# Nanobody mutations against a CsgD family regulator

The target is a DNA-binding CsgD family transcriptional regulator from Rhizobiaceae.

Target sequence: MSPTDSQFRHRRNSAAPDLSAIELRCLALAAEGRTPGQIVLETDLPLPRVAEALSGAMEKLEARNITGAVSRAALLKLI

Starting nanobody, numbered sequentially along the chain: QVQLQESGGGLVQPGGSLRLSCAASGTGARLYSAGWYRQAPGKERELVASITLSGRTKYAESVEGRFTISRDNVKNTLYLQMNSLKPEDTAMYYCRDEIFGSWGQGTQVTVSS

Computed backbone of the complex, before any changes:
């Protein structure tokens, strides 16, 4: 399912979490081994925004920590 | 970056209650997603309860209904209310910041007659 199709059908699809663009970007960088501080440097986002994005991604993916969120996102092919 | 300090542990009789606190400090310190863990002698550290920045909570099956995790975002503090304590709850209790991976030094909880 393409990103455009996913957004068009998002309201009907309850199985896949709907991560924001910022959440996906921060999580993808974390999957590449970036720390939150390194994510700040690469994205130019303030540290609170990065931490909130990672926390939001963790909550939506029902993960206890960043590693769990990365694993869930990879399995779901979101990153 | 985030410095975490637990307090509130002690000796309590079975059926008793304790309230643990975890204060976050340091330059720019703030708790985001966080949790309480415990480690009994000879056992691995295990998750007890977690709370997200938005306030959603999860509990280990062994403590659900007896323990309550909460947070105070003004004081930047995480709490664990422990009721109906049992000897098997005896452990060192740690708080953890799940974004930065920081641990506190721990506070001992001992449930004994």
């Amino acid at each position: 399912m393409s990103p455009t199709d996913s957004q068009f059908r998002h309201r009907r699809n309850s199985a896949a979490p709907d991560l924001s663009a910022i959440e996906l970007r921060c999580l993808a960088l974390a999957a590449e081994g970036r720390t939150p501080g390194q994510i700040v440097l690469e994205t130019d986002l303030p540290l609170p925004r990065v931490a909130e994005a990672l926390s939001g991604a963790m909550e939506k993916l029902e993960a206890r920590n960043i590693t769990g969120a990365v694993s869930r996102a990879a399995l779901l092919k979101l990153i | 970056q985030v410095q975490l300090q637990e307090s509130g542990g002690g000796l309590v009789q079975p059926g008793g209650s304790l309230r643990l606190s975890c204060a976050a400090s340091g330059t720019g310190a703030r708790l985001y997603s966080a949790g309480w863990y415990r480690q009994a002698p000879g056992k691995e550290r295990e998750l007890v309860a977690s709370i997200t920045l938005s306030g959603r909570t999860k509990y280990a099956e062994s403590v659900e209904g007896r323990f309550t995790i909460s947070r105070d975002n003004v004081k930047n503090t995480l709490y664990l209310q422990m009721n109906s304590l049992k000897p098997e709850d005896t452990a060192m209790y740690y708080c953890r910041d799940e974004i930065f991976g920081s641990w506190g030094q721990g506070t001992q909880v001992t449930v004994s007659s």

Every structure and binding outcome here is predicted by computation, not measured.

## The binder loops along the target helix

Trial 1 changes binder Y to K at position 32, S to V at 54 and R to S at 56. On this prediction, binding would be much weaker. In the starting design, Y32 in CDR1 rests on target A51 and E52, while in CDR2, S54 hydrogen-bonds to target E59 and R56 lies against it. The variant has no reliable pose, though valine cannot supply serine's hydroxyl.

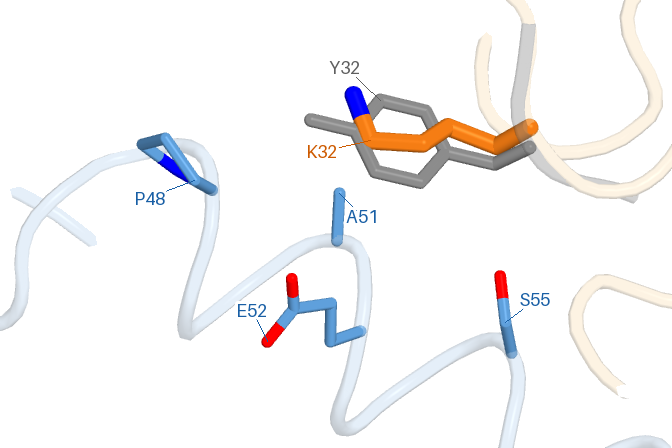
Y to K at position 32, overlaid on the earlier pose, with the old side chain gray, the new one orange and target P48, A51, E52 and S55 blue. Throughout, dashed lines are the polar contacts of just the one model drawn; the discussion ignores those that don't recur across predictions.

Trial 2, the starting design with Y to W at position 32, R to Y at 56 and R to D at 96, shows a large loss in predicted affinity. R96 in CDR3 has no steady contact beforehand, and the variant cannot be placed confidently. Removing two arginines makes the binder more negative, which may suit target E52 and E59 poorly.

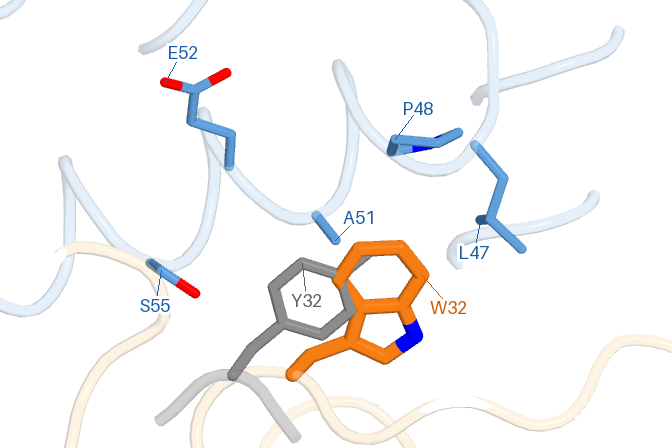
Y to W at position 32, near target L47, P48, A51, E52 and S55.

Trial 3 puts I to P at position 99 and F to W at 100 on the binder: computed binding is far down against the start. These CDR3 residues form a hydrophobic patch, I99 against target A51, L54 and S55, and F100 against P36 and L47. No dependable pose emerges; proline may distort the loop, or tryptophan may crowd it.

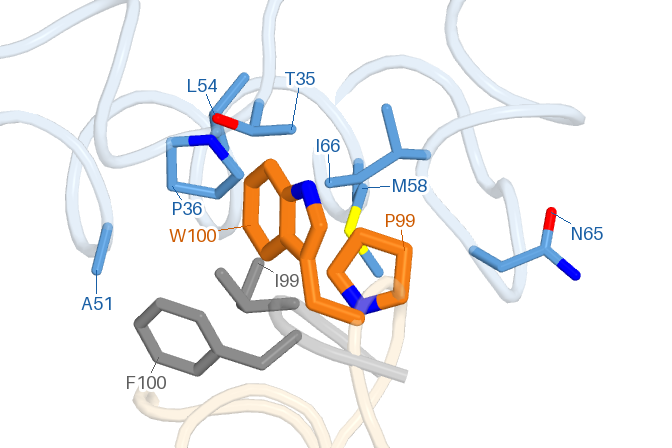
I to P at position 99 and F to W at 100, overlaid on the earlier pose near target P36, A51 and L54.

In trial 4, introduce S to Y at position 33 and L to F at 53, and predicted binding declines. Binder S33 originally hydrogen-bonds to target S55, and L53 in CDR2 grazes E52 and S55. Two rings may be too bulky here, but their placement is uncertain. The starting design stays.

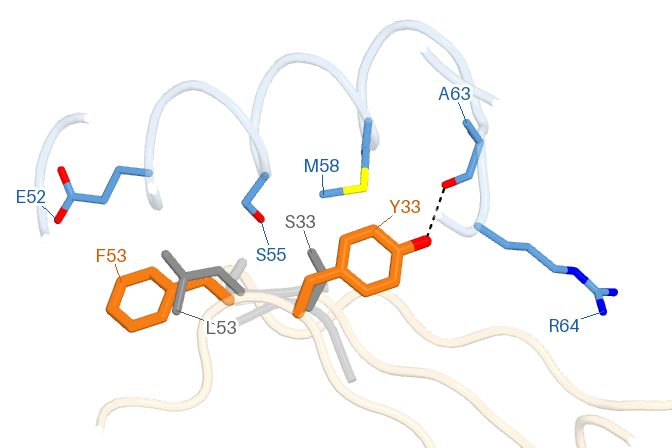
S to Y at position 33 and L to F at 53, near target E52, S55 and M58.

Once trial 5 introduces I to V at position 99, the nanobody becomes a tighter binder in the model. Valine keeps target A51 and S55 but gives up L54, and binder F100 gains a contact with A51. Trimming one carbon may let the neighbouring ring settle against the helix. This becomes the best design so far.

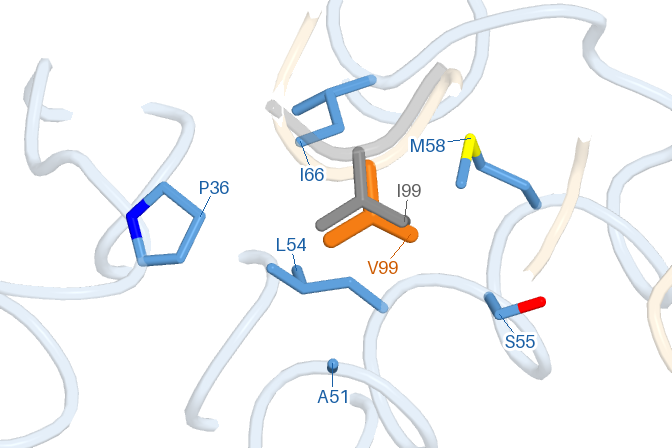
I to V at position 99, near target A51, L54 and S55.

In trial 6, Y to F at position 32 is predicted to make binding weaker. In the best design so far, Y32 touches target A51, E52 and S55; phenylalanine keeps A51 and E52 but loses S55. Only the hydroxyl differs, so it probably helps seat the ring on this partly polar surface.

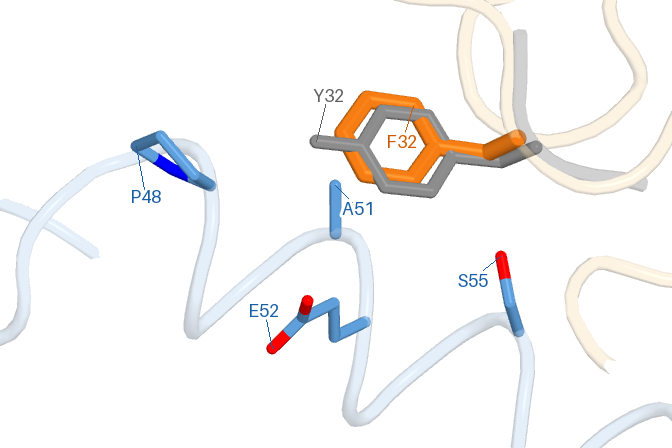
Y to F at position 32, beside target P48, A51, E52 and S55.

Trial 7, with S to Y at position 54, R to K at 56 and F to M at 100, gives a large loss in computed affinity. It replaces binder residues that meet target E59, along with the ring covering P36, L47 and A51. With no trustworthy pose, the loss cannot be assigned to either patch.

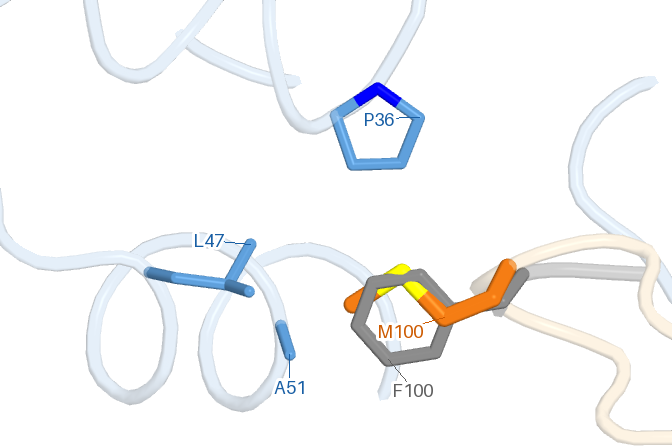
F to M at position 100, near target P36, L47 and A51.

Trial 8 places L to F at position 53 alone on the binder: predicted binding is down against the best design so far. Leucine brushes target E52, S55 and E59, whereas phenylalanine brushes only S55, and binder R30 loses its salt bridge to E52. The ring seems to add bulk without useful packing.

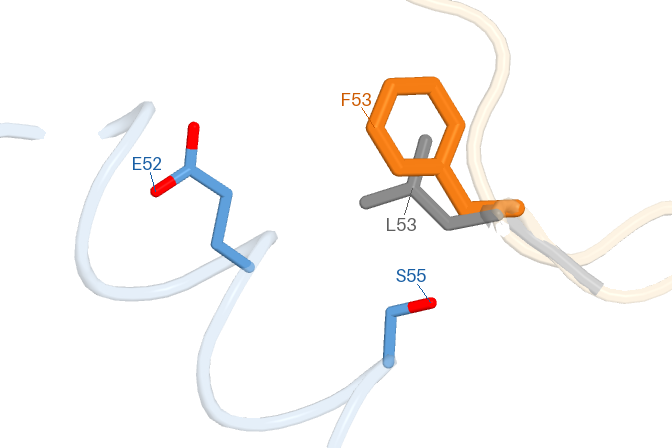
L to F at position 53, beside target E52 and S55.

In trial 9, introduce S to I at position 33, V to I at 99 and F to Y at 100, and modelled binding declines steeply. Binder S33 hydrogen-bonds to target S55 beforehand, and isoleucine has no hydroxyl to offer. The mutation at 99 undoes trial 5, but the pose is unresolved and the effects cannot be separated.

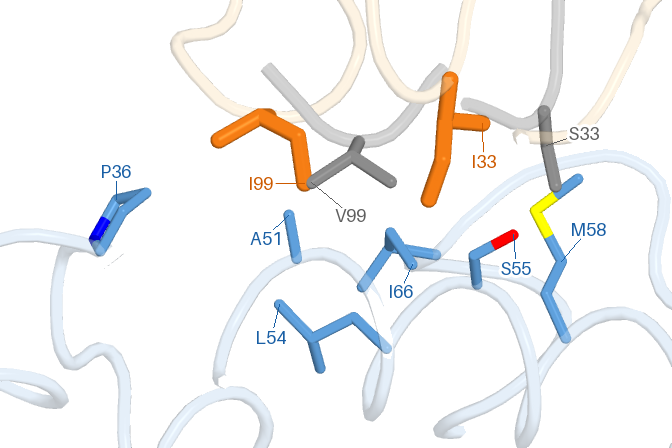
V to I at position 99 and S to I at 33, near target A51, L54, S55 and M58.

Once trial 10 introduces F to W at position 100, the nanobody is expected to be a much weaker binder. F100 fits against target P36, L47 and A51, while the tryptophan variant finds no convincing placement. This single mutation suggests that the nonpolar patch accommodates a phenyl ring better than the larger indole.

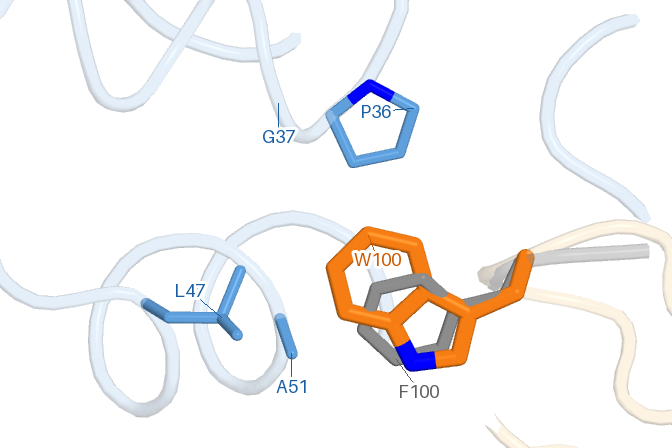
F to W at position 100, near target P36, G37, L47 and A51.

## From target L47 to the R64 loop

Trial 11 changes G to V at position 28, L to I at 53 and E to D at 98. On this prediction, binding would be much stronger. V28 in CDR1 reaches target L47, where glycine has no steady contact. I53 sits firmly on E52, S55 and E59, which leucine only skims. In CDR3, the shorter D98 settles against M58 and R64, replacing glutamate's glancing contacts.

Elsewhere, binder Y32 gains a hydrogen bond to the target P48 backbone and S54 gains a backbone hydrogen bond with E59, while the R30 salt bridge to E52 and an S33 hydrogen bond to S55 disappear. Closer packing may explain the gain, though no mutation is isolated. All three carry forward.

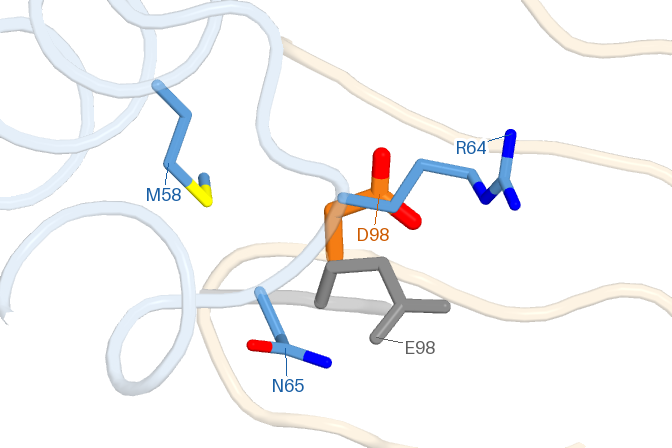
E to D at position 98, near target M58, R64 and N65.

Trial 12, with Y to L at position 32, S to P at 54 and R to L at 96, shows a large loss in predicted affinity. The original residues hydrogen-bond to the target's P48 backbone, E59 and R64 backbone, respectively. The new pose is uncertain, but none of the replacement side chains can form such bonds, and proline also lacks a backbone NH.

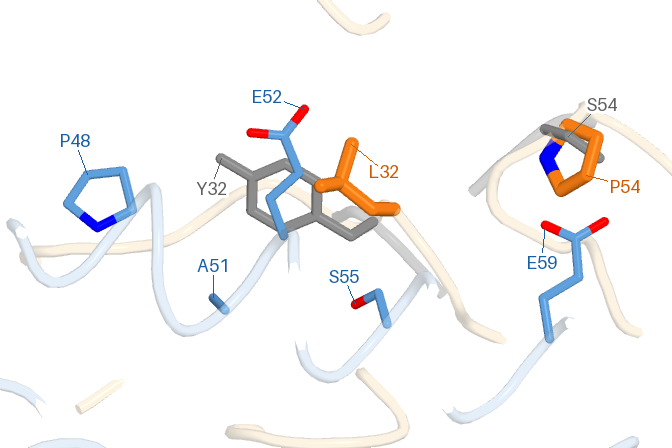
Y to L at position 32 and S to P at 54, overlaid on the earlier pose near target P48, S55 and E59.

Trial 13 puts Y to F at position 32 and V to W at 99 on the binder: computed binding is far below the best design so far. Phenylalanine lacks the hydroxyl for bonding to target P48, and tryptophan may overfill valine's place against A51, S55 and M58. No reliable pose confirms either explanation.

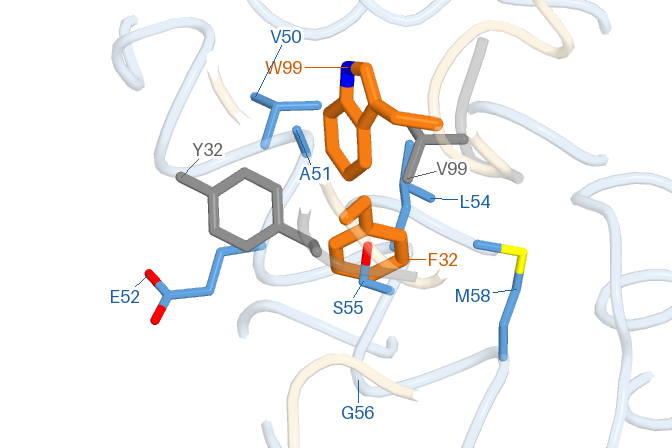
V to W at position 99 and Y to F at 32, overlaid on the earlier pose near target A51, S55 and M58.

In trial 14, introduce Y to R at position 32, S to K at 54 and D to E at 98, and predicted binding falls sharply. Long, charged side chains replace the ring on the target helix, the serine bonded to E59 and the aspartate against M58 and R64. The variant has no settled placement, so adding positive charge near target glutamates seems insufficient by itself.

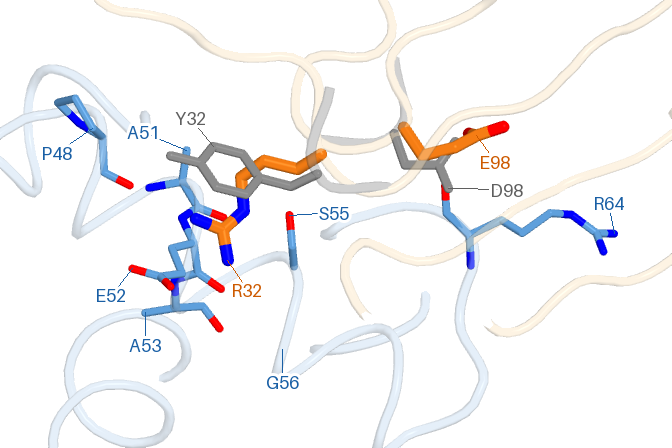
Y to R at position 32 and D to E at 98, overlaid on the earlier pose near target P48, E52, S55 and R64.

## CDR2 and CDR3 around target E59 and R64

Once trial 15 introduces T to Y at position 52 and R to K at 96, the nanobody becomes a much tighter binder in the model. Y52 in CDR2 still lies against target E59 but trades threonine's hydrogen bond there for one to R64. K96 keeps arginine's bond to the R64 backbone. Binder R56 and K58 both gain salt bridges to target E62.

Binder Y32 loses its bond to P48, V99 its contact with S55, and F100 its contact with A51. A better grip on the target's charged loop plausibly outweighs these losses, although neither mutation is tested alone. Both carry forward.

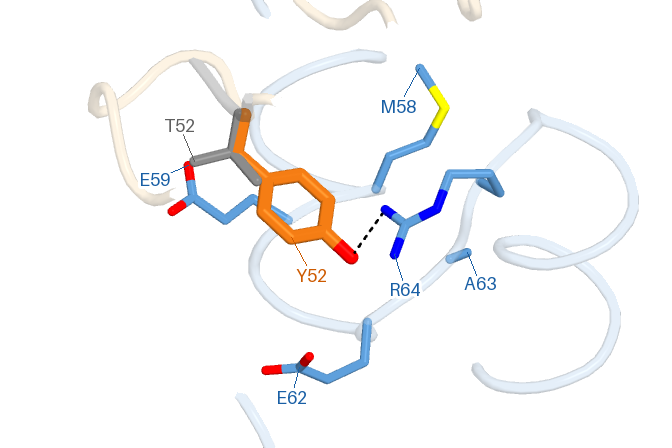
T to Y at position 52, near target E59, E62 and R64.

In trial 16, Y to H at position 52 and R to H at 56 are predicted to make binding much weaker. Histidine is shorter than either residue and mostly neutral, so it may sustain neither Y52's bond to target R64 nor R56's salt bridges to E59 and E62. The variant cannot be positioned with confidence.

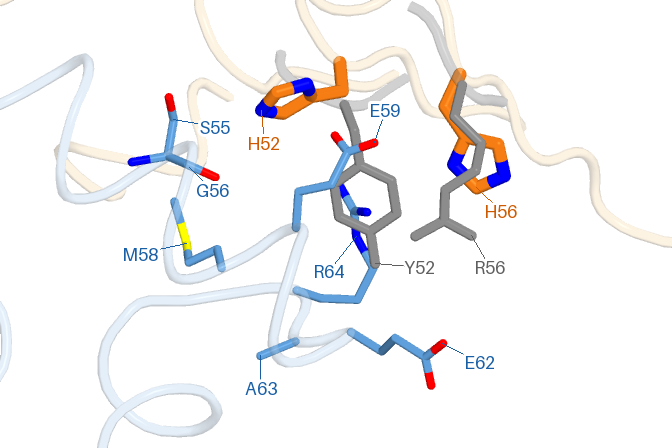
Y to H at position 52 and R to H at 56, near target E59, E62 and R64.

Trial 17, with S to H at position 54 and D to I at 98, gives a large loss in modelled affinity. H54 keeps the hydrogen bonds to target E59 and adds packing, while I98 keeps M58 but exchanges R64 for N65. Binder Y32 trades packing on S55 for a backbone hydrogen bond, S33 bonds to S55, and Y52 reaches M58. However, the salt bridges from binder R56 to E59 and K58 to E62 break. Those losses, and the removal of a negative charge near target R64, may outweigh the new contacts.

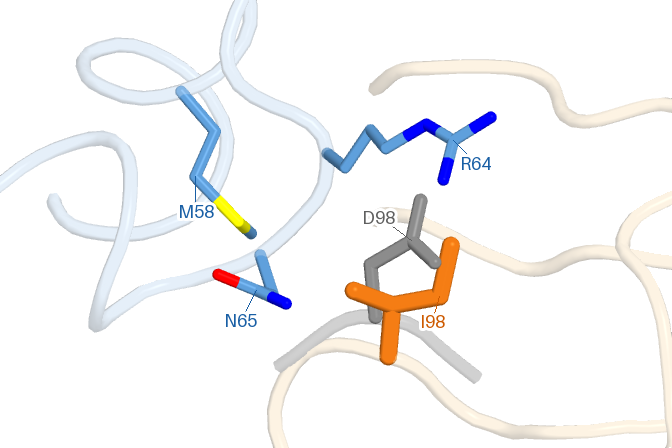
D to I at position 98, near target M58, R64 and N65.

Trial 18 puts Y to M at position 52, I to L at 53 and F to Y at 100 on the binder: predicted binding is far down against the best design so far. M52 stays against target E59 but loses the hydrogen bond to R64. L53 keeps E52 and S55 and swaps packing on E59 for a backbone hydrogen bond. Y100 keeps P36 but loses target L47. Loosening at both ends of the interface may account for the drop.

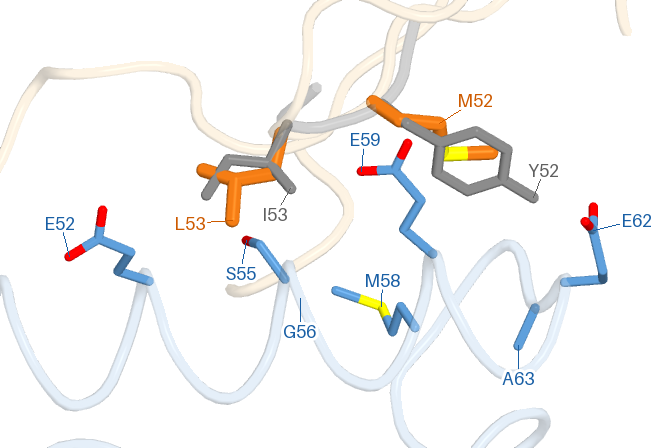
I to L at position 53 and Y to M at 52, near target E52, S55 and E59.

## The whole interface

The best design overall comes from trial 15. It carries G to V at position 28, T to Y at 52, L to I at 53, R to K at 96, E to D at 98 and I to V at 99.

Final sequence: QVQLQESGGGLVQPGGSLRLSCAASGTVARLYSAGWYRQAPGKERELVASIYISGRTKYAESVEGRFTISRDNVKNTLYLQMNSLKPEDTAMYYCKDDVFGSWGQGTQVTVSS

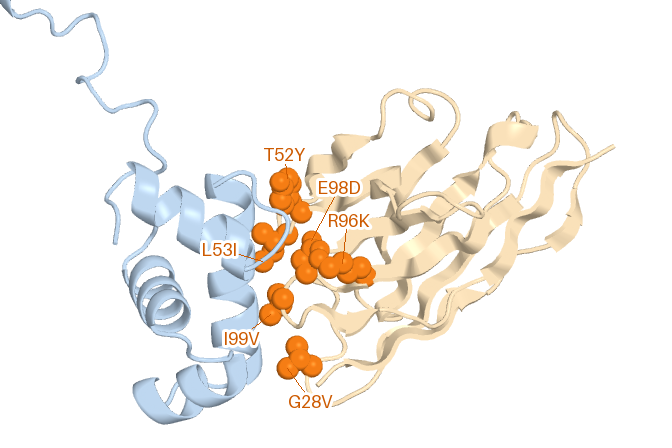
The final complex, with the target pale blue, the binder pale orange and the side chains that differ from the start as orange spheres.

On the target's nonpolar patch of P36, L47, P48 and A51, the predictions favor closely sized hydrophobic residues: binder V28, V99 and F100. Along the helix at target E52 and S55, they favor Y32, with its hydroxyl, and the branched I53. Single mutations support the choices at 32, 99 and 100, whereas V28 and I53 arrive as part of a group.

Around target E59, E62 and R64, the predictions favor polar and charged partners: S54 bonding to E59, R56 and K58 pairing with the glutamates, Y52 and K96 bonding to R64, and a short, acidic D98 beside it. This evidence comes from contacts and combined mutations.

The predictions argue against phenylalanine at 32 or 53, tryptophan at 100, and combinations that strip away the hydrogen bonds and salt bridges around the target loop.